# Antibody mutations against a bacterial MmcQ/YjbR family DNA-binding protein

Target sequence: MNYDSLCKYLEAKPDSRRDMPFGADTLVFKVMGKIFALVAWQADPLTVNLKVDPVEALFLRKQYPAVMAGYHMNKKHWNTVTLDGSIPDAEIQRMIDDSYGLVVKGLSKAQQDRLRMMGWMDDEA

Starting antibody Fv, numbered sequentially along each chain: VH: QITLKESGPTLVKPTQTLTLTCTVSGFSLDDANINWIRQPPGKALEWLGVIADIFGTQYNAAFMSRLTITKDNSKNQVVLTMNNMDPVDTATYYCARSDYGDLDFYLDYWGQGTLVTVSS VL: DIQMTQSPSSLSASVGDRVTITCKASQDLYANLAWYQQKPGKAPKLLIYDASTRDTGVPDRFSGSGYGTDFTFTISSLQPEDIATYFCQQSLSIRTTFGQGTKLEIK

Structure prediction before any mutation:
Amino acid sequence: MNYDSLCKYLEAKPDSRRDMPFGADTLVFKVMGKIFALVAWQADPLTVNLKVDPVEALFLRKQYPAVMAGYHMNKKHWNTVTLDGSIPDAEIQRMIDDSYGLVVKGLSKAQQDRLRMMGWMDDEA
Amino acid sequence: QITLKESGPTLVKPTQTLTLTCTVSGFSLDDANINWIRQPPGKALEWLGVIADIFGTQYNAAFMSRLTITKDNSKNQVVLTMNNMDPVDTATYYCARSDYGDLDFYLDYWGQGTLVTVSS
Amino acid sequence: DIQMTQSPSSLSASVGDRVTITCKASQDLYANLAWYQQKPGKAPKLLIYDASTRDTGVPDRFSGSGYGTDFTFTISSLQPEDIATYFCQQSLSIRTTFGQGTKLEIK
């Protein structure tokens, strides 16, 4: 997955908004003001930080060498995924979907209802 | 038990450098952002800056030329250094945390604060 | 940076009164707003986060509402121990900002 395809996938999530709140080196993707992905867009290879269930985080780190504890993030809830080609695109997309879903489930019910009106229909996130 | 405690000098002369230490307990500095906030007597809260692992430090633009925030995880300490102190910098200085878990930036725990007086 | 405008700057009320304080943001916060209570000589204490969620142990008489740019903090029945200064804070950005505060006094 390259920069263009990563950003298109992240932007396609319902109500996804991109921002650079920490300076020019990191793109942040938010849903209802909550971060669900951080992209080190100038890194080579590219990296993305994604929210993850703590048990799943440990499993993914053992399964994929390109998945590490969240760089400068809460290590229980965030992974850093290096996009070096070793992880299939479908797996990266699933990790993105899971991150988005975890963040949305932490929103108020009113915010979740607004997202459903905007096209969020996946209870499998 | 989560605690934060500010320590350092209570009296500083104009032009001197202030160094304050925030000592934390009950959580890892890797799991939280530590903010510095000050409050001049009878006035509003003023955010000074934060140390956040993902992007290092962020500073209020009005203070960034004079501020340095650092941390030492092995000592459970965050250090504020503020150069060229002036009497208008007289305030109570607080450290406060926000949790990394959900990247929520509300401040759930605060230190008791320390009053720093800047005078001749 | 996001600017927070809080009103009123001071308020005098009697025990048992309903108290309302407002906070306006210079940009859309969604629900990312917190309310703090500060008693004289003490650090601020978190009361409400995400606009309407009470922190653990905060009495039911404290409530918050709002979305976007306009937010309200309410004490449904003022108690003597509620004398304090109250602050709003935008929690949307790591570069956080505070309202100027509302000093609440008993008549």
């Amino acid at each position: 997955m390259n920069y263009d395809s990563l950003c298109k996938y992240l932007e396609a999530k319902p109500d996804s908004r991109r921002d650079m709140p920490f300076g020019a080196d990191t793109l942040v993707f938010k849903v209802m003001g909550k971060i669900f992905a951080l992209v080190a867009w100038q890194a080579d290879p590219l990296t993305v930080n994604l929210k993850v269930d703590p048990v799943e985080a440990l499993f993914l780190r053992k399964q994929y060498p390109a998945v590490m504890a969240g760089y400068h993030m809460n290590k229980k809830h965030w992974n850093t995924v290096t996009l070096d080609g070793s992880i299939p695109d479908a797996e990266i997309q699933r990790m993105i979907d899971d991150s988005y879903g975890l963040v949305v489930k932490g929103l108020s019910k009113a915010q979740q209802d607004r997202l459903r009106m905007m096209g969020w229909m996946d209870d499998e996130a | 038990q989560i605690t934060l405690k500010e320590s350092g000098p209570t009296l500083v002369k104009p032009t001197q450098t202030l160094t304050l230490t925030c000592t934390v307990s009950g959580f890892s500095l890797d799991d939280a952002n530590i903010n510095w906030i000050r409050q001049p007597p009878g006035k509003a809260l003023e955010w000074l800056g934060v140390i956040a692992d993902i992007f290092g430090t962020q500073y209020n633009a009005a203070f960034m030329s004079r501020l340095t925030i650092t941390k030492d995880n092995s000592k459970n300490q965050v250090v504020l250094t503020m150069n060229n102190m002036d009497p208008v910098d007289t305030a109570t200085y607080y450290c406060a945390r926000s949790d990394y878990g959900d990247l929520d930036f509300y401040l759930d725990y605060w230190g008791q604060g320390t009053l720093v007086t800047v005078s001749s | 940076d996001i600017q927070m405008t809080q009103s009123p700057s001071s308020l005098s009320a009697s025990v048992g009164d309903r108290v309302t304080i407002t906070c306006k943001a210079s940009q859309d916060l969604y629900a990312n707003l917190a309310w703090y209570q500060q008693k004289p000589g003490k650090a601020p204490k978190l009361l409400i986060y995400d606009a309407s969620t009470r922190d653990t142990g905060v009495p039911d008489r404290f409530s918050g509402s709002g979305y976007g740019t306009d937010f309200t903090f309410t004490i449904s029945s003022l108690q003597p121990e509620d004398i304090a200064t109250y602050f709003c804070q935008q929690s949307l950005s790591i570069r956080t900002t505070f309202g100027q505060g509302t000093k609440l006094e008993i008549k």

All structures and binding effects here are computed, not measured, and may be mistaken.

## Step 1

Problem: With the starting antibody as the template, what does heavy-chain D31E do in CDR-H1?

Solution: The mutation is predicted to be tolerated, and the template stays. Asp and Glu both only graze target Asn74, so lengthening the acid appears to add little.

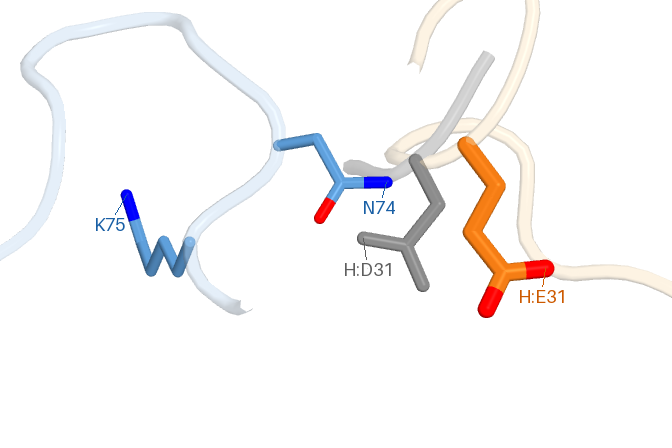
Heavy-chain D31E is shown with the old side chain gray, the new one orange, and target Asn74 and Lys75 blue. Here and below, any dashes link polar atoms that lie close in one sampled model; the discussion ignores those that don't recur across predictions.

## Step 2

Problem: How does heavy-chain I54S fare in CDR-H2?

Solution: It is predicted to be damaging and is dropped. Ile54 rests against target Met73 and shares a backbone hydrogen bond with His72. The serine variant cannot be placed reliably, so lost hydrophobic packing is only a possible cause.

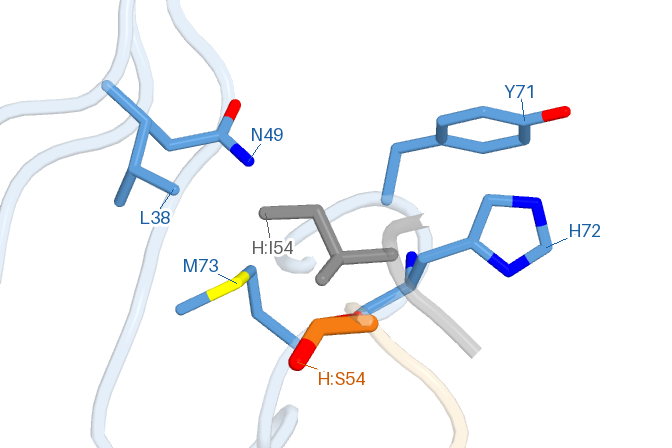
Heavy-chain I54S appears with target Tyr71, His72 and Met73.

## Step 3

Problem: What follows from heavy-chain D53G in CDR-H2?

Solution: Predicted to be advantageous, it enters the template. Asp53 packs against target His72 and makes a backbone hydrogen bond to it, whereas glycine hardly reaches it. However, the heavy-chain Gly101 backbone gains a hydrogen bond to target Trp78. Removing the side chain may let the loops settle better.

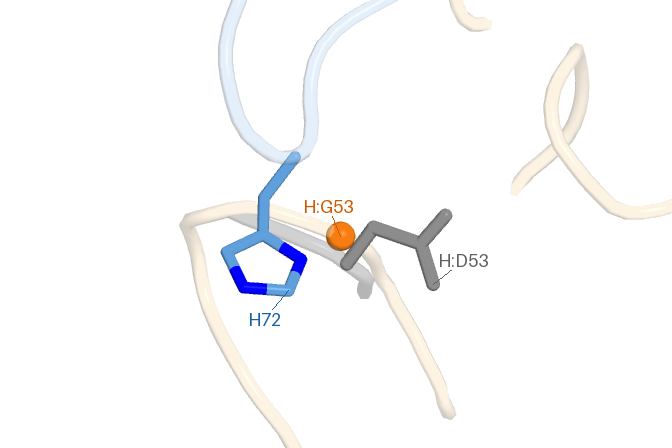
Heavy-chain D53G is drawn beside target His72.

## Step 4

Problem: What does heavy-chain Y100K do in CDR-H3?

Solution: Lysine is predicted to be tolerated but is not adopted. It loses tyrosine's contact with target His72 while keeping Met73 and Asn74, suggesting that the ring is dispensable.

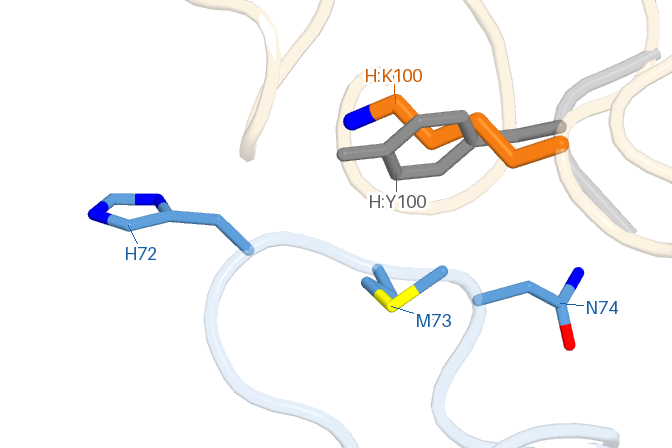
Heavy-chain Y100K appears with target His72, Met73 and Asn74.

## Step 5

Problem: How does heavy-chain I54Q compare with the template?

Solution: This mutation is predicted to be damaging, so Ile54 stays. Glutamine lies against target Tyr71 and His72, without the Met73 packing or the backbone bond to His72. As with serine, a polar side chain seems a poor substitute.

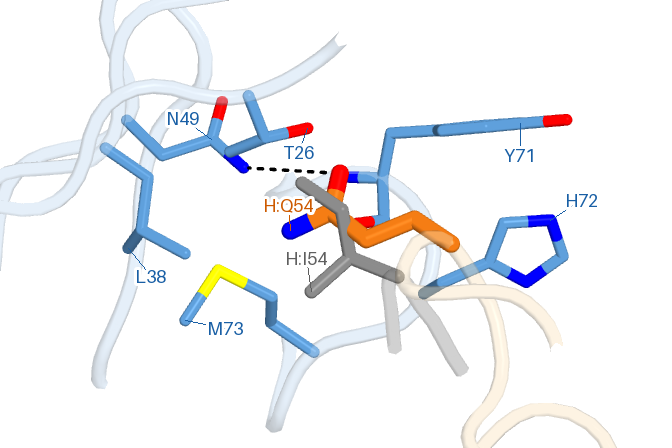
Heavy-chain I54Q is shown near target Tyr71, His72 and Met73.

## Step 6

Problem: What happens when heavy-chain D31E and G101I come together?

Solution: The pair is predicted to be advantageous and joins the template. Glu31 now packs against target Met73 and Asn74. Ile101 keeps the backbone bond to target Trp78 and adds packing on His77, while heavy-chain Asp104 gains packing on target Lys34. D31E alone is neutral in step 1, which hints at G101I, but that mutation is never tested alone.

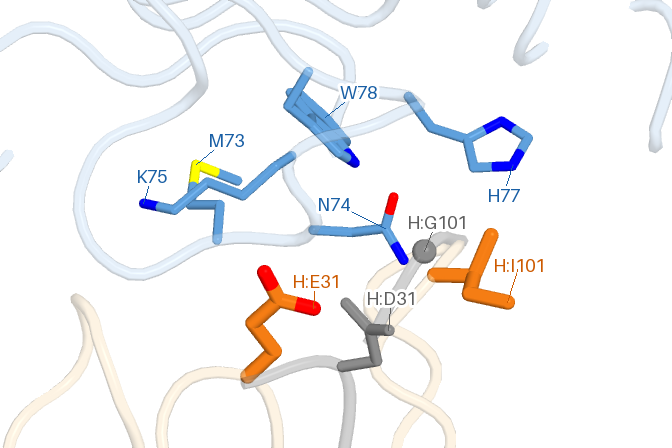
Heavy-chain G101I and D31E appear with target Met73, Asn74, His77 and Trp78.

## Step 7

Problem: What do heavy-chain E31Y and light-chain N32M do jointly?

Solution: They are predicted to be severely damaging and are discarded. Tyr31 contacts target His72, Met73 and Lys75, leaving Asn74. Met32 touches target Gly33 and Lys34 but lacks asparagine's hydrogen bond to that lysine. Heavy-chain Tyr100 and Asp104 also lose packing. Depriving Lys34 of a polar partner may be costly, though neither mutation is isolated.

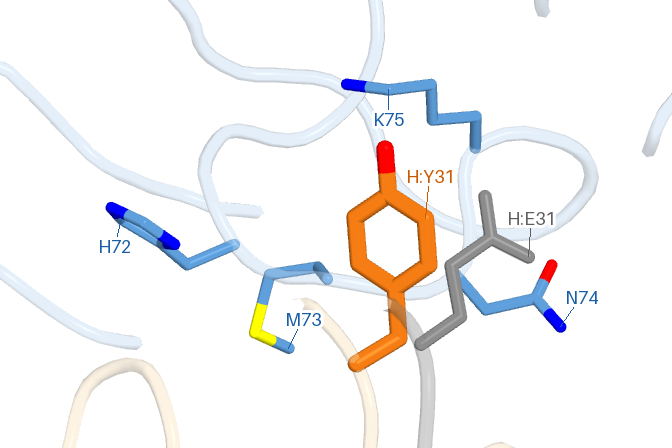
Heavy-chain E31Y is drawn with target His72, Met73, Asn74 and Lys75.

## Step 8

Problem: How do heavy-chain G53L and I101L fare with light-chain D50F and L92N?

Solution: The set is predicted to be highly damaging, and the template stands. No reliable pose emerges. Phenylalanine cannot replace the salt bridge from light-chain Asp50 to target Lys34, but any of the mutations could contribute.

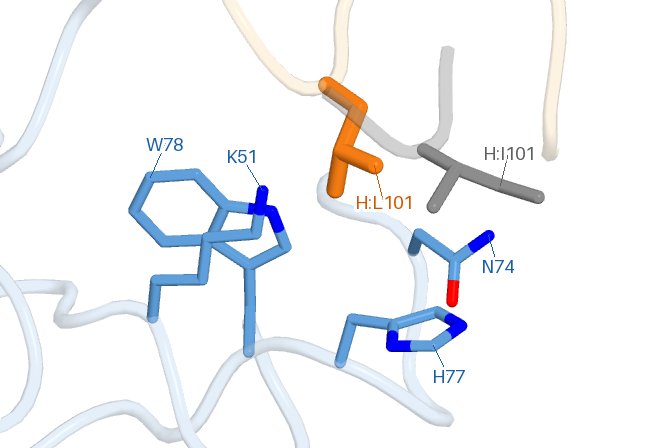
Heavy-chain I101L appears with target Lys51, Asn74, His77 and Trp78.

## Step 9

Problem: What does restoring aspartate through heavy-chain G53D do?

Solution: The reversal is predicted to be damaging, so glycine remains. Asp53 packs against target His72, as heavy-chain Ile54 and Tyr100 now do, while heavy-chain Glu31 loses target Asn74. Extra contact around His72 apparently need not mean a better fit.

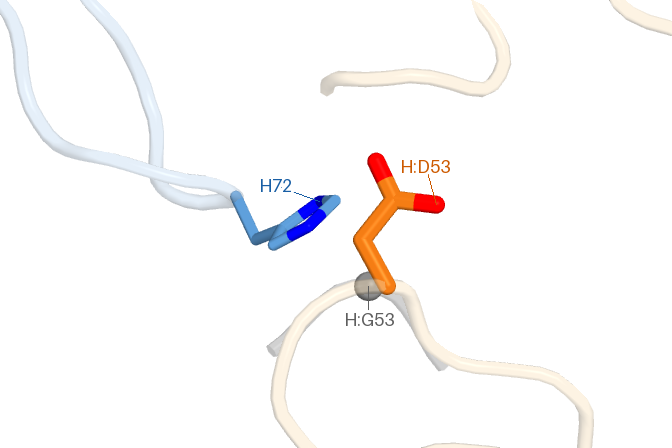
Heavy-chain G53D is shown beside target His72.

## Step 10

Problem: How does light-chain Y30R fare in CDR-L1?

Solution: It is predicted to be tolerated, leaving the template unchanged. Arginine keeps target Met32, loses Gly33 and forms a salt bridge with Asp15, perhaps offset by repulsion from target Arg17. Contact with target Gln111 passes from light-chain Tyr67 to Ala31.

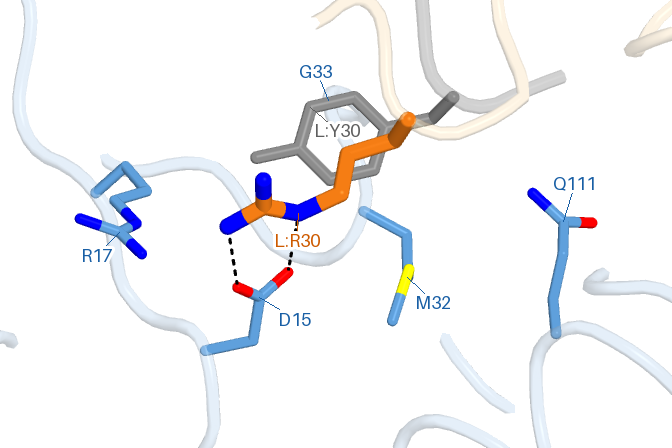
Light-chain Y30R appears with target Asp15, Arg17 and Met32.

## Step 11

Problem: What is the effect of heavy-chain Y100T?

Solution: Threonine is predicted to be advantageous and is carried forward. Tyrosine's packing on target Asn74 gives way to a backbone hydrogen bond to Trp78, although heavy-chain Glu31 and Asp104 lose some packing. A compact side chain may let the backbone approach more closely than tyrosine or lysine does.

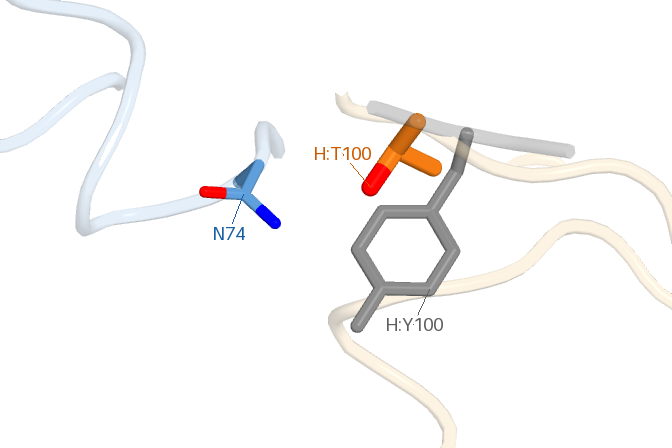
Heavy-chain Y100T is drawn beside target Asn74.

## Step 12

Problem: What does heavy-chain N33F do in CDR-H1?

Solution: It is predicted to be advantageous and updates the template. Asn33 has no lasting target contact, and phenylalanine only brushes target His72, so the benefit may be indirect. Heavy-chain Asp30 gains hydrogen bonds to target His72 and the Met73 backbone, while heavy-chain Ile54 loses its bond to the former and its packing on the latter.

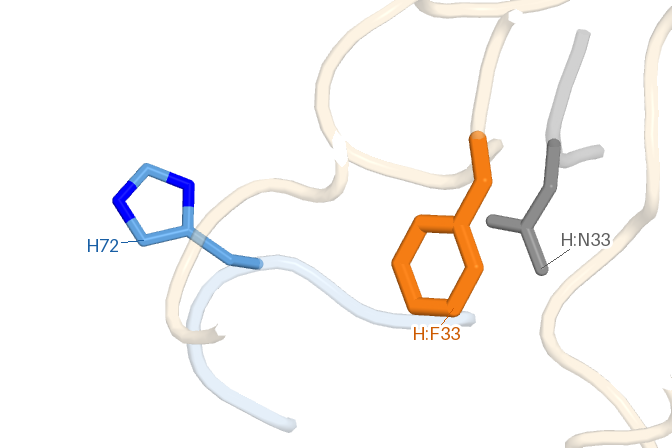
Heavy-chain N33F appears beside target His72.

## Step 13

Problem: How does light-chain Y30I fare?

Solution: Isoleucine is predicted to be damaging and is rejected. It retains target Met32 but not Gly33. Light-chain Leu92 and Tyr67 lose target Gly33 and Gln111 respectively, and heavy-chain Glu31 loses a hydrogen bond to the target Lys75 backbone. The shorter, branched side chain may lack the necessary reach.

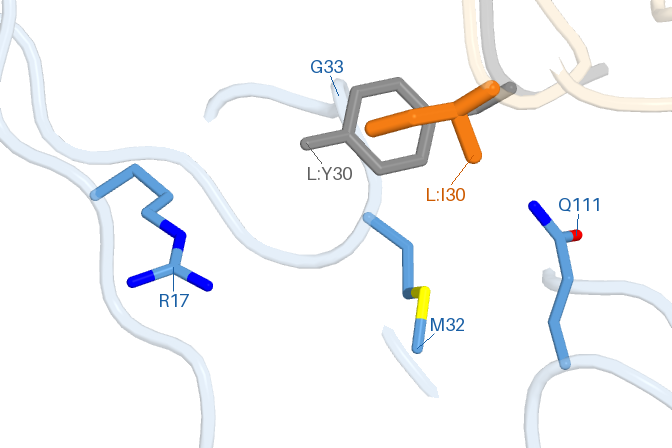
Light-chain Y30I is shown with target Met32, Gly33 and Gln111.

## Step 14

Problem: What about light-chain Y30F?

Solution: This mutation is predicted to be tolerated, and the template keeps tyrosine. Phenylalanine preserves packing on target Met32 and Gly33 and adds Arg17, suggesting that the hydroxyl matters little.

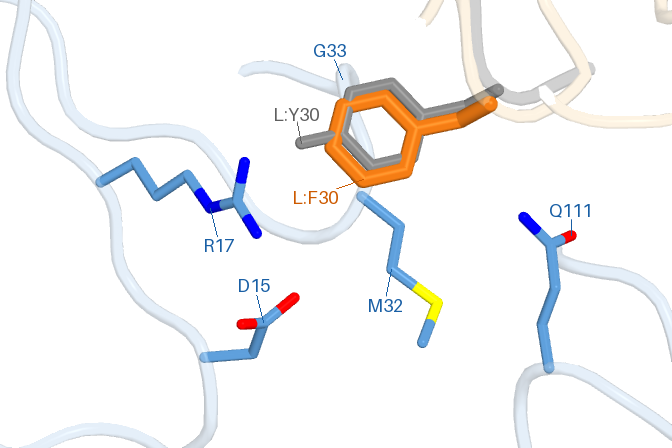
Light-chain Y30F appears with target Arg17, Met32 and Gly33.

## Step 15

Problem: What follows from heavy-chain I101E?

Solution: Glutamate is predicted to be tolerated but is not retained. It loses target Asn74 yet keeps the His77 packing and the backbone bond to Trp78, neither of which seems to require isoleucine. Heavy-chain Phe33 gains contact with target Phe22, and heavy-chain Ile54 bonds to target His72.

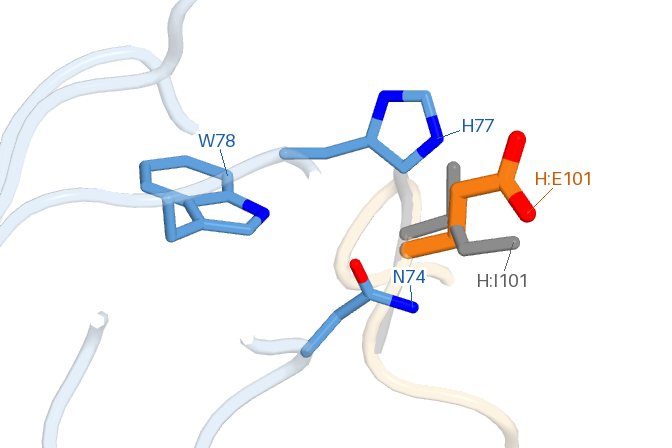
Heavy-chain I101E is drawn with target Asn74, His77 and Trp78.

## Step 16

Problem: How do heavy-chain Q58L, I101K, L103F and D104T fare together?

Solution: The combination is predicted to be advantageous and becomes the template. Leu58 packs against target Phe22, which glutamine only skims, and heavy-chain Phe33 joins it. Lys101 retains target His77 and Trp78. Phe103 meets target Ile35, Leu38, Met73 and Trp78, as leucine does, while Thr104 gives up the salt bridge to target Lys34. Fuller hydrophobic packing may outweigh that loss, but no single mutation can be credited.

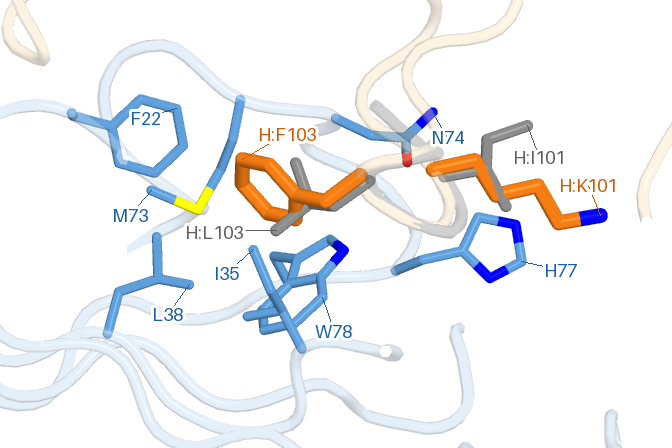
Heavy-chain L103F and I101K appear with target Ile35, Leu38, Met73, His77 and Trp78.

## Step 17

Problem: What do heavy-chain F33S and light-chain A31H do together?

Solution: They are predicted to be severely damaging and are not kept. His31 gains packing on target Lys34 and Gln111, plus a hydrogen bond to the latter. Ser33 loses target Phe22, and heavy-chain Asp30 and Ile54 lose their backbone bonds to target Met73 and His72. Removing the ring may unsettle both heavy-chain loops, though histidine could also contribute.

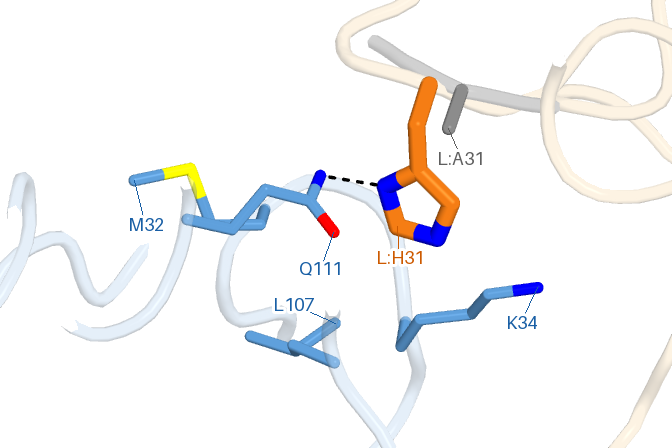
Light-chain A31H is shown with target Lys34 and Gln111.

## The final design

The best design comes from step 16 and is predicted to bind far better than the start. It carries heavy-chain D31E, N33F, D53G, Q58L, Y100T, G101K, L103F and D104T, with the light chain unchanged.

Final sequence: VH: QITLKESGPTLVKPTQTLTLTCTVSGFSLDEAFINWIRQPPGKALEWLGVIAGIFGTLYNAAFMSRLTITKDNSKNQVVLTMNNMDPVDTATYYCARSDTKDFTFYLDYWGQGTLVTVSS VL: DIQMTQSPSSLSASVGDRVTITCKASQDLYANLAWYQQKPGKAPKLLIYDASTRDTGVPDRFSGSGYGTDFTFTISSLQPEDIATYFCQQSLSIRTTFGQGTKLEIK

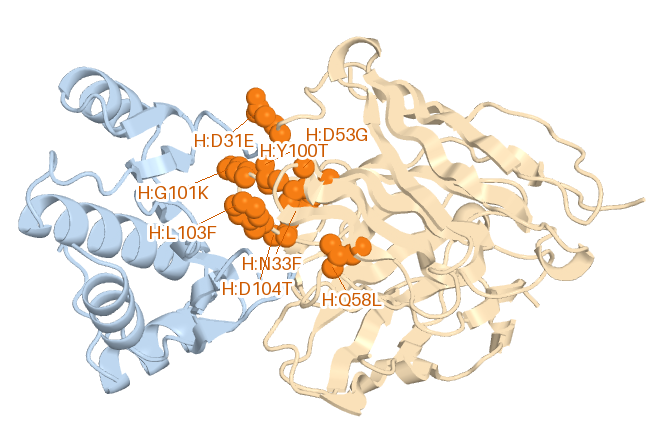
The final complex shows the target in pale blue, the antibody in pale orange, and side chains that differ from the start as orange spheres.

## What this target wants

The predictions favor hydrophobic heavy-chain residues: Phe33, Phe55 and Leu58 against target Phe22, and Phe103 against target Ile35, Leu38, Met73 and Trp78. They also favor backbone hydrogen bonds from heavy-chain positions 30, 54, 100 and 101, apparently helped by small residues at 53 and 100. Heavy-chain position 101 accepts varied side chains.

Target lysines keep polar partners: heavy-chain Asp102 for Lys51, and light-chain Asn32 and Asp50 for Lys34. Light-chain position 30 suits an aromatic ring or a long arginine.

The predictions argue against aspartate at heavy-chain 53, serine or glutamine at heavy-chain 54, and isoleucine at light-chain 30. Replacing light-chain Asn32 or Asp50 with hydrophobic residues, or heavy-chain Phe33 with serine, also looks risky, although that evidence comes only from combined mutations.